# Fitting a minibinder to a diatom VOC domain-containing protein

The starting design is a 92-residue minibinder that sets a helix and several strands against a VOC domain-containing protein from Bacillariophyta.

Target sequence (possibly one domain of the protein): MASIILKSVLQRMSHIILRVGGNGTARTISAVSSSITHQHLSTEVPLRFSSSWFASARRTFASNSTKPFQVLGLQQIAIGSLDNSSLSHLWCDIFGVSKIGNFKSEKENVDEDILRLGKEGSPHAVEIDLMMPIDPEKSPKVHVPSLNHIGLWVDDLPAAVEWMANQGVRFTPGGIRKGAAGHDVTFIHPKGNEKSPIGGGGVLIELVQAPQNVIDALS

Starting binder: SEEAEETQFTLDLLNALADAFKKIMKEDYGREVVIETSHFDAYERTLAVDAVVKGDTEEENIKLHVVFEYNKNNEVLIYINGKLELKLKVHR

Structure prediction before any mutation:
């Protein structure tokens, strides 16, 4: 797209008047450009190698078995339904679990509320995803099964995948890749096959590379 | 609660701005905008949108990553492909 068109759209937005409101009182908001600030943000990031080195050394020490990895705990539960309003009422209003985000994807045919079960910032907190299909007549059917998937923290995901594959565990295609939250992830297929007979028993299981703070707390 | 009400207001505000972007593109420039994904983060107070601005052919389609951030000074910062492009003052 020509940058001229984009700049013109942004200029039009700088004088916009919007009606914003949920149930009850609608609010009119005028947004006026105060300035376009050209800011150069310099961020100094600590060397990731030192964090990665500590994680590797700790895994070796913590592994008193032949396994080169540890499953540390539950990272997420994803629940699908056709009618997210009842499920949201149960989790957010009745249970009082915090809604911390929302994700929509036309390609994945999903609209999901993202909740945090537990204290903000805690390595013990569990993500709850309340999923519904954008179009219930289209694929994928995120509401079937209703337990769409679970996610598990692992301390060394590459080592876990290699070892589990040698045990006959079937993974979905695509290998290790970045998940929505920026962690490396992969998935155990719900059903094994002839070459890799061990699956999740009808459950899609996400394995999630734990960050160092989770490794430190849950090892 | 006040925290839940502020979260809902932020979500509604940022969605309304994303909708305004689509509307202006269509009405003023005749370009359809298809939103492929949107991600609201209540802690960051951001709506991240992956959108396609339709051209006459698929080769003329333009992919944008747009981030709307509503800060505690009642300002919305609009980033396009990682670059800050606009700062709006919000009058509530």
């Amino acid at each position: 797209m020509a940058s001229i068109i984009l700049k013109s759209v942004l200029q039009r937005m700088s004088h916009i008047i919007l009606r914003v409101g949920g149930n009850g009182t609608a609010r009119t908001i005028s947004a006026v450009s105060s300035s376009i600030t050209h800011q150069h943000l310099s961020t100094e990031v600590p060397l990731r190698f030192s964090s990665s080195w500590f994680a590797s050394a700790r895994r070796t020490f913590a592994s008193n078995s032949t396994k080169p990895f540890q499953v540390l705990g539950l990272q997420q539960i994803a629940i699908g339904s056709l009618d997210n309003s009842s499920l949201s009422h149960l989790w957010c209003d009745i249970f009082g679990v915090s809604k911390i985000g929302n994700f929509k994807s036309e390609k994945e045919n999903v609209d999901e509320d993202i909740l945090r079960l537990g204290k903000e910032g805690s390595p013990h907190a569990v993500e709850i995803d309340l999923m519904m299909p954008i179009d219930p007549e289209k694929s994928p059917k995120v509401h079937v099964p209703s337990l769409n998937h679970i996610g598990l923290w692992v301390d060394d995901l590459p080592a876990a995948v290699e070892w589990m594959a040698n045990q006959g565990v079937r993974f979905t295609p695509g290998g290790i890749r970045k998940g929505a939250a920026g962690h490396d992830v992969t998935f155990i297929h719900p059903k094994g096959n002839e070459k890799s007979p061990i699956g999740g028993g009808g459950v899609l299981i996400e394995l999630v590379q734990a960050p160092q703070n989770v490794i430190d707390a849950l090892s | 609660s006040e925290e839940a009400e502020e979260t809902q207001f932020t979500l509604d505000l940022l969605n309304a701005l994303a909708d305004a972007f689509k509307k202006i593109m269509k009405e003023d420039y005749g370009r359809e905008v298809v939103i492929e994904t949107s991600h609201f983060d209540a802690y960051e107070r951001t709506l991240a949108v992956d959108a396609v601005v339709k051209g006459d052919t698929e080769e003329e389609n333009i992919k944008l990553h747009v981030v709307f951030e509503y800060n505690k000074n009642n300002e919305v910062l609009i980033y396009i492909n990682g670059k800050l492009e606009l700062k709006l003052k919000v009058h509530r």

The binder's first helix uses Leu17, Phe21, Ile24, Met25 and Tyr29 to cover a hydrophobic helical face that includes target Ile5, Leu6, Val9 and Met13. Binder Glu36, Ser38, Phe40 and Ala42, in the first strand and following loop, pair their backbone with the stretch from target Ile100 to Glu106. All structures and outcomes here are computed, not measured in a laboratory.

## Variant 1: A16G/F40L

What happens when side chains shrink in both the first helix and the first strand?

Result: The prediction is essentially unchanged. Binder Ala16 only grazes the target, so glycine has little contact to lose. Leu40 gives up packing against target Gly101 and Asn102 but keeps the backbone hydrogen bond, which may matter more.

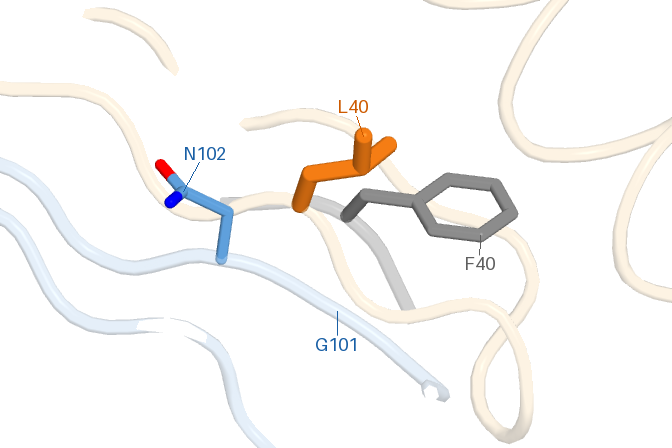
F40L beside target Gly101 and Asn102, with the old side chain gray, the new one orange and target residues blue. Dashes in these pictures mark polar contacts in a single prediction; only those that persist from model to model count as bonds in the text.

## Variant 2: Y43F

Does this loop tyrosine need its hydroxyl?

Result: Predicted binding holds steady. Binder Tyr43 rests against target Glu120, whereas phenylalanine only brushes it, suggesting that this contact contributes little.

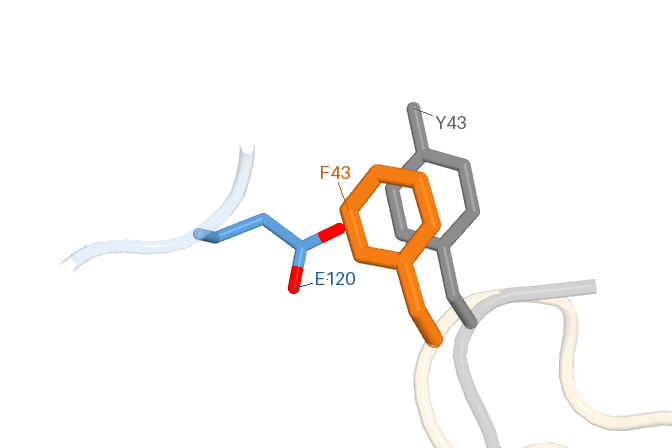
Y43F near target Glu120.

## Variant 3: F40L

How does the first-strand leucine fare alone?

Result: It comes out level with the working design. Binder Leu40 loses packing with target Gly101 but keeps both packing and backbone pairing with Asn102. The aromatic ring appears dispensable.

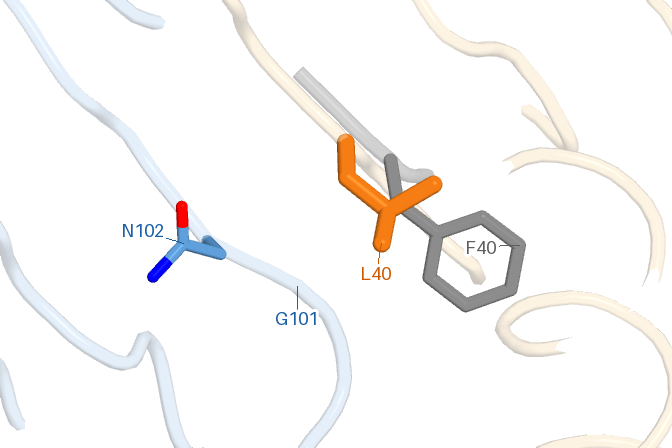
F40L with target Gly101 and Asn102.

## Variant 4: T37S

What does removing a methyl group from the first strand do?

Result: The prediction hardly moves. Binder Thr37 touches target Phe103 and Ser105, while the smaller serine reaches only Ser105, at no apparent cost.

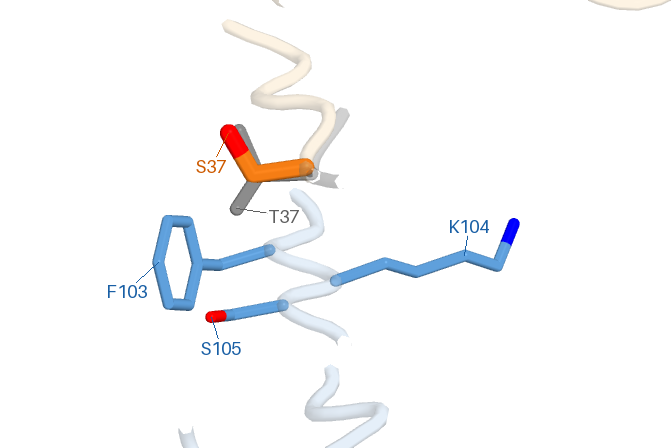
T37S beside target Phe103, Lys104 and Ser105.

## Variant 5: I24M

How does a longer, more flexible side chain suit the first helix?

Result: Predicted binding is about the same. Binder Met24 keeps isoleucine's contacts with target Val9, Arg12 and Met13 and adds Ile16. Either hydrophobic residue seems to fit.

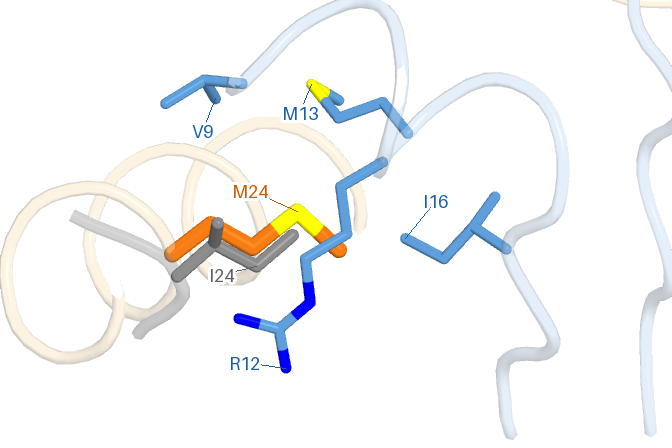
I24M among target Val9, Arg12, Met13 and Ile16.

## Variant 6: I80V/L88K

What follows from a smaller residue in the fourth strand and a charge in the fifth?

Result: The pair ties with the working design. Binder Val80 keeps target Leu6 but loses Leu10. Lys88 trades leucine's packing against target Ser14 and Ala31 for a hydrogen bond to Ser14. The binder shifts, and gains may offset losses.

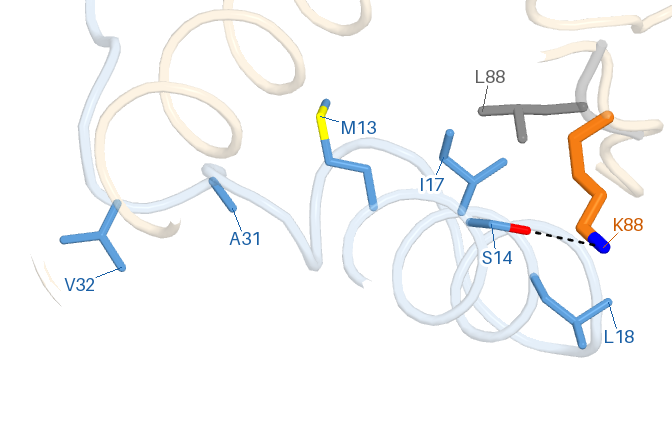
L88K near target Ser14, Ile17, Leu18 and Ala31.

## Variant 7: E44K

Does reversing a loop charge matter?

Result: E44K comes out ahead in the prediction and enters the working design. Neither side chain makes a lasting target contact, so contacts do not explain the gain. Longer-range electrostatics or loop shape might.

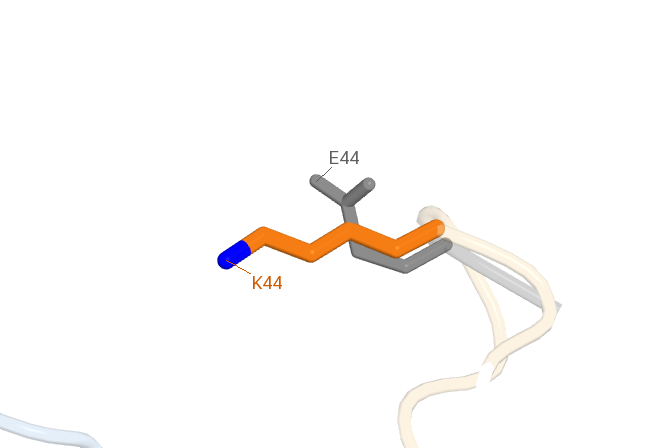
E44K, with no target residue close enough to draw.

## Variant 8: F21Y/T37H/F40R

How does the binder take a hydroxyl in its first helix, with histidine and arginine in its first strand?

Result: It falls far behind in the prediction. No reliable placement emerges, so new contacts cannot be read. Binder Phe21 normally nestles against target Leu6, Val9 and Met13, where burying a hydroxyl could be costly, but either strand substitution could also be responsible.

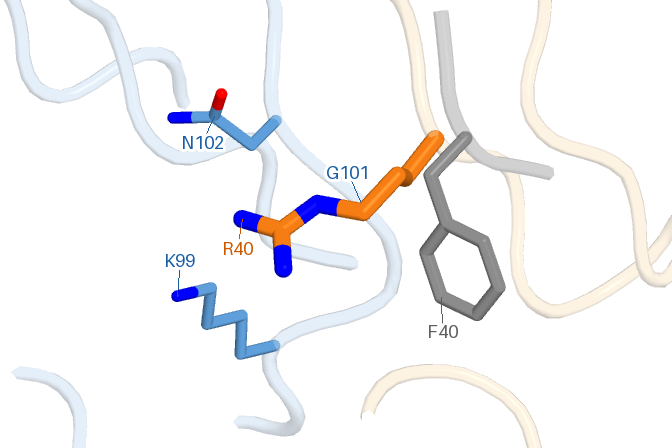
F40R with target Lys99, Gly101 and Asn102.

## Variant 9: L11Q/D28E/L88R

What do glutamine and glutamate in the first helix do alongside arginine in the fifth strand?

Result: Together they are predicted to strengthen binding, and all three are carried forward. Binder Gln11 hydrogen-bonds to target Lys99, which leucine only grazes, and Glu28 preserves aspartate's salt bridge to target Arg12. Arg88 loses target Ala31 but hydrogen-bonds to Ser14 and lies against Ser14, Ile17 and Leu18. Its long stem and polar tip plausibly suit this mixed surface, although the binder also moves and no substitution is tested alone.

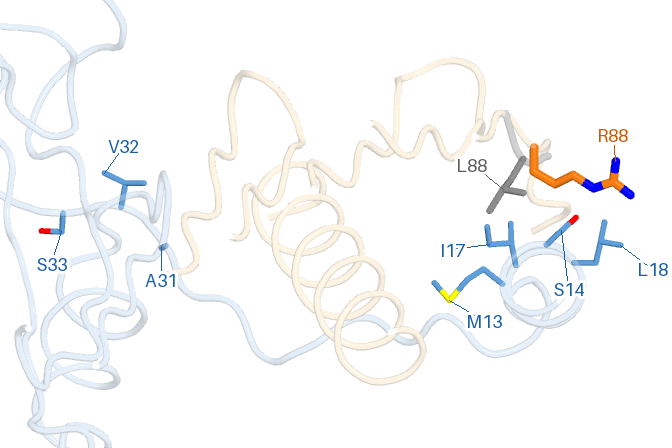
L88R beside target Ser14, Ile17, Leu18 and Ala31.

## Variant 10: Q8R/D41A

What if the first helix gains a positive charge and the first strand loses a negative one?

Result: The pair is predicted to weaken binding greatly. Binder Arg8 loses glutamine's faint contact with target Lys99, while Ala41 skims target Ile100 as aspartate does. Phe40 also stops packing against target Asn102. These small changes do not account for so large a drop.

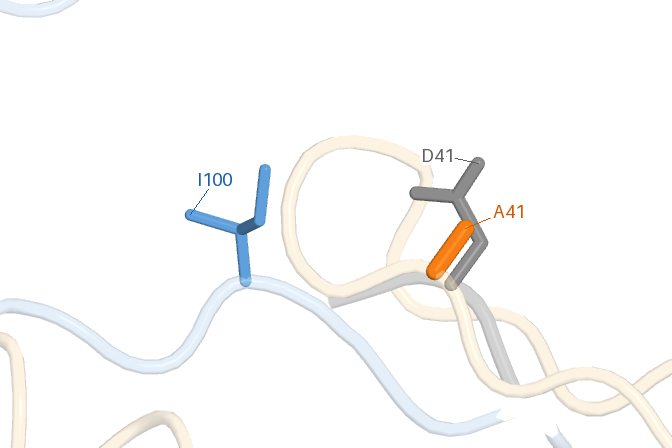
D41A near target Ile100.

## Variant 11: L13M/H39Y

How do methionine in the first helix and tyrosine in the first strand compare?

Result: This variant comes out ahead in the prediction and becomes the working design. Binder Tyr39 keeps histidine's contact with target Phe103 and reaches Ile114. As the binder shifts, its Met13 gives up leucine's packing against target Val20 and only brushes Ile29. The larger ring may cover the hydrophobic patch better, but the gain belongs to the pair.

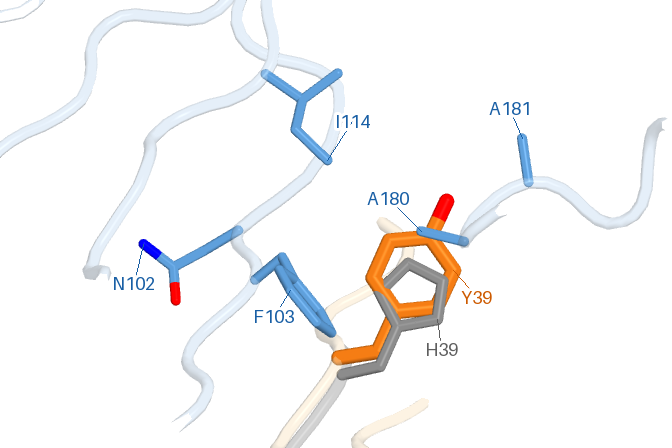
H39Y near target Asn102, Phe103 and Ile114.

## Variant 12: I62T

Does a polar residue in the third strand make a difference?

Result: Predicted binding stays level. The binder shifts and loses the glancing contact between its Ile62 and target Ala2, which is probably peripheral.

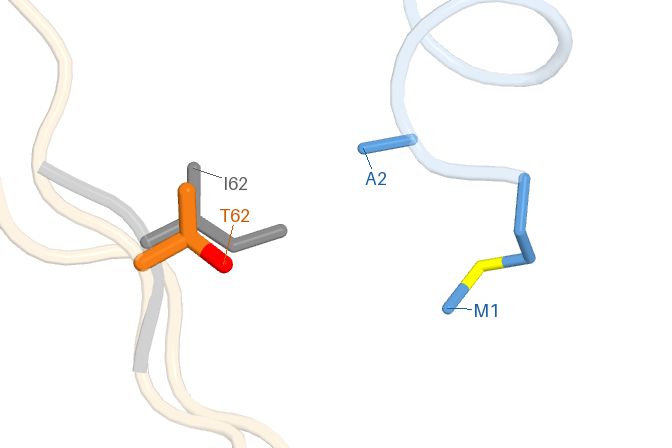
I62T beside target Met1 and Ala2.

## Variant 13: F68N

What happens when a third-strand ring becomes a small amide?

Result: Predicted binding weakens sharply. Binder Phe68 only grazes target Met13, and asparagine holds no contact. The binder resettles, gaining polar contacts elsewhere but losing the Gln11 bond to target Lys99 and some packing against target Arg12 and Ile100. Phe68 may support the fold that positions the interface.

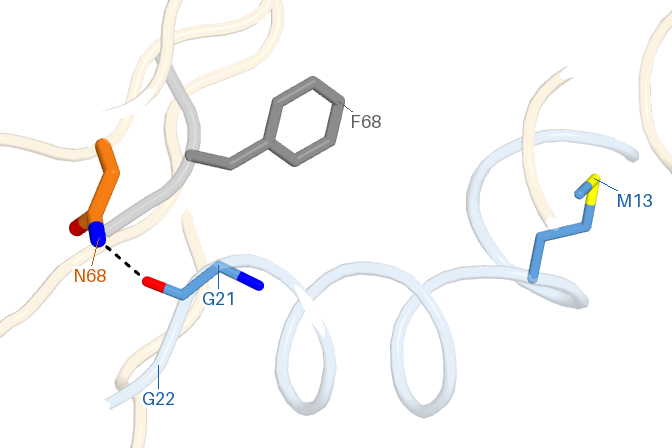
F68N with target Met13, Gly21 and Gly22.

## Variant 14: M13L/L17V/Y29E

How does the first helix respond to a restored leucine, a valine and a glutamate?

Result: The prediction shows no clear change. Binder Leu13 regains target Val20, Val17 keeps target Ile17 but loses Met13, and Glu29 keeps target Ile5 but loses Ser8 and Val9. In the shifted complex, new bonds from binder Glu27 and Glu28 to target Arg12 and Ser8, respectively, may compensate.

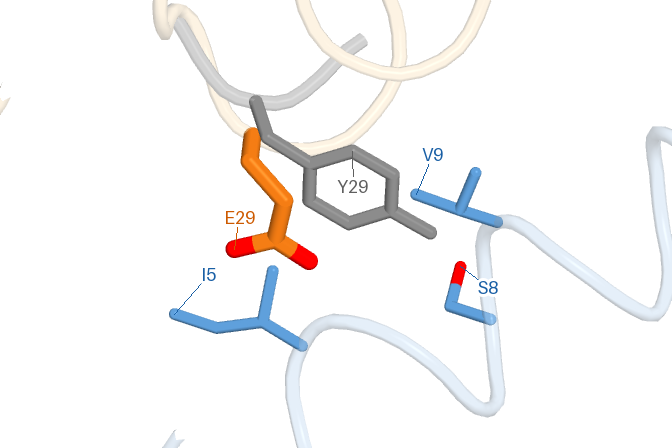
Y29E beside target Ile5, Ser8 and Val9.

## Variant 15: Y29S/R92N

What do small polar residues do in the first helix and at the chain's end?

Result: This variant also draws level. Binder Ser29 retains only a trace of tyrosine's contact with target Ile5, and Asn92 loses arginine's light touch on target Gly21. The same Glu27 and Glu28 bonds appear, again perhaps making up for lost packing.

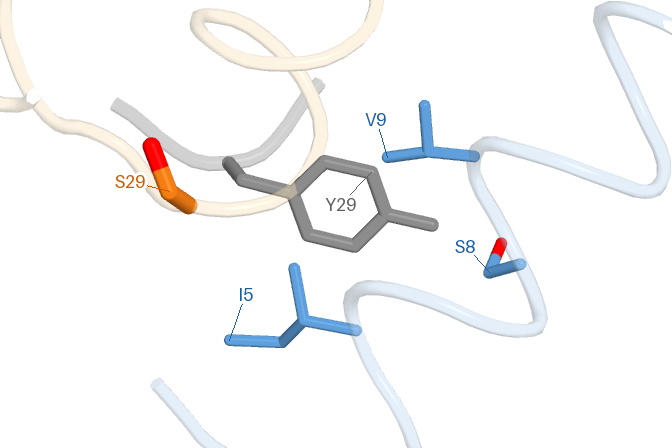
Y29S near target Ile5, Ser8 and Val9.

## Variant 16: Y29R/Y39E/R92W

What if tyrosines in the first helix and first strand become charged, and the chain ends in tryptophan?

Result: The combination lands far behind in the prediction. Binder Arg29 keeps target Ile5 and hydrogen-bonds to Ser8 but loses Val9, while Trp92 gains packing against target Val20 and Arg27. Glu39 loses target Ile114 and puts a charge against Phe103. That mismatch is a plausible cause, though it is not isolated.

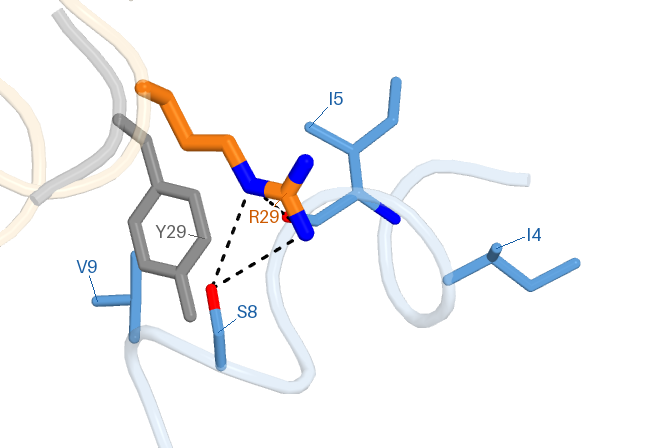
Y29R with target Ile4, Ile5, Ser8 and Val9.

## Variant 17: T7W/M25W/T37K

How do two first-helix tryptophans and a first-strand lysine fare?

Result: They are predicted to weaken binding. Each gains contact: binder Trp7 reaches target Ile100, Trp25 adds target Ile5 and Leu6 to Val9, and Lys37 adds target Phe103 to Ser105. However, the binder shifts, and its Phe40 and Leu64 lose packing against target Asn102 and Leu6, respectively. The added bulk may disturb the fit.

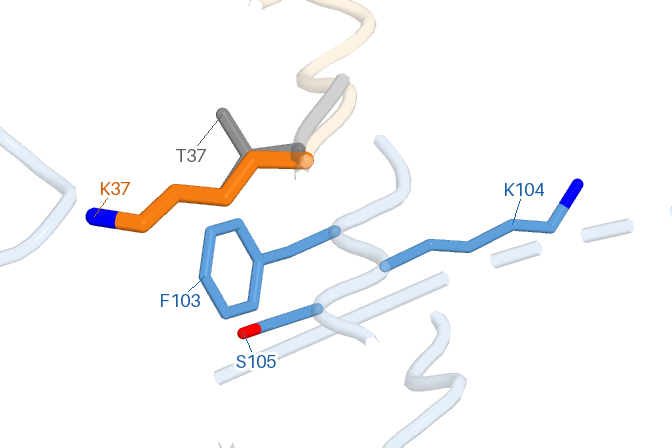
T37K beside target Phe103, Lys104 and Ser105.

## Variant 18: E28Y

What does exchanging a first-helix acid for an aromatic ring do?

Result: Predicted binding is much the same. Binder Tyr28 still lies against target Arg12 but cannot form the salt bridge, suggesting that the charge pair is optional.

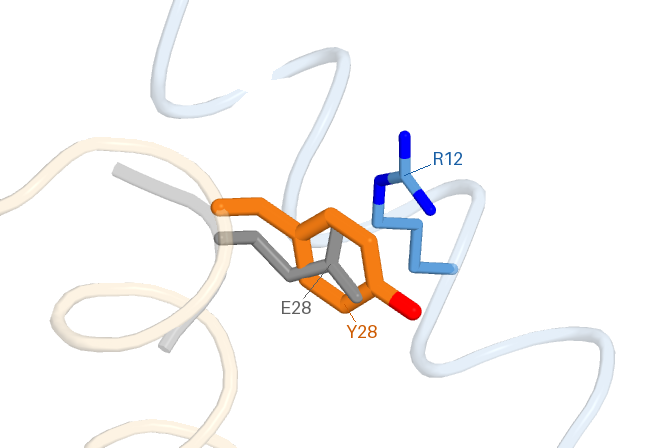
E28Y next to target Arg12.

## The final design

Variant 11 is the best overall, carrying L11Q/L13M/D28E/H39Y/E44K/L88R. It comes out far ahead of the start in the prediction, with a confidently modelled interface.

Final binder: SEEAEETQFTQDMLNALADAFKKIMKEEYGREVVIETSYFDAYKRTLAVDAVVKGDTEEENIKLHVVFEYNKNNEVLIYINGKLELKRKVHR

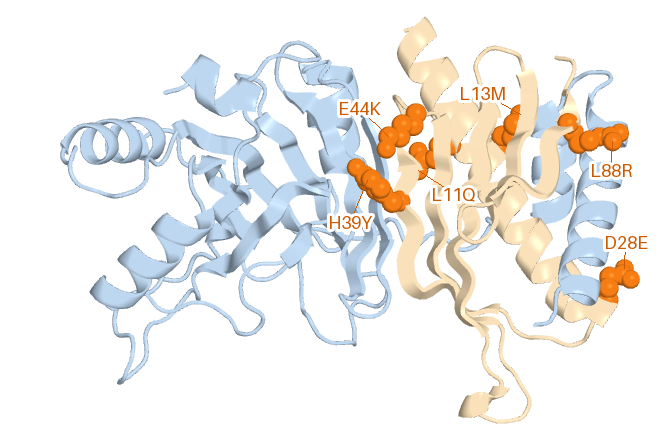
The final complex, with the target pale blue, the binder pale orange and side chains that differ from the start as orange spheres.

## What this target wants

The predictions favor hydrophobic cover for the target's helix, supplied by binder Leu17, Phe21, Ile24 and Met25 with Leu64, Val76, Ile78 and Ile80. They also favor backbone pairing through binder positions 36, 38, 40 and 42, a stretch that tolerates serine at 37 and leucine at 40.

Around this core, the favored binder has an aromatic Tyr39 against target Phe103 and Ile114, a hydrogen-bonding Gln11 at target Lys99, and a long, polar-tipped Arg88 at target Ser14. Each arrives with other substitutions. Only Lys44 improves the prediction alone, and it does so without a steady contact. Binder positions 28 and 29 appear more permissive.

The predictions disfavor replacing binder Phe68 with a small polar residue. Combined substitutions also suggest caution with Q8R/D41A, added polarity at 21, charge at 39 or 40, and bulk at 7, 25 or 37. Extra contacts alone do not ensure stronger predicted binding.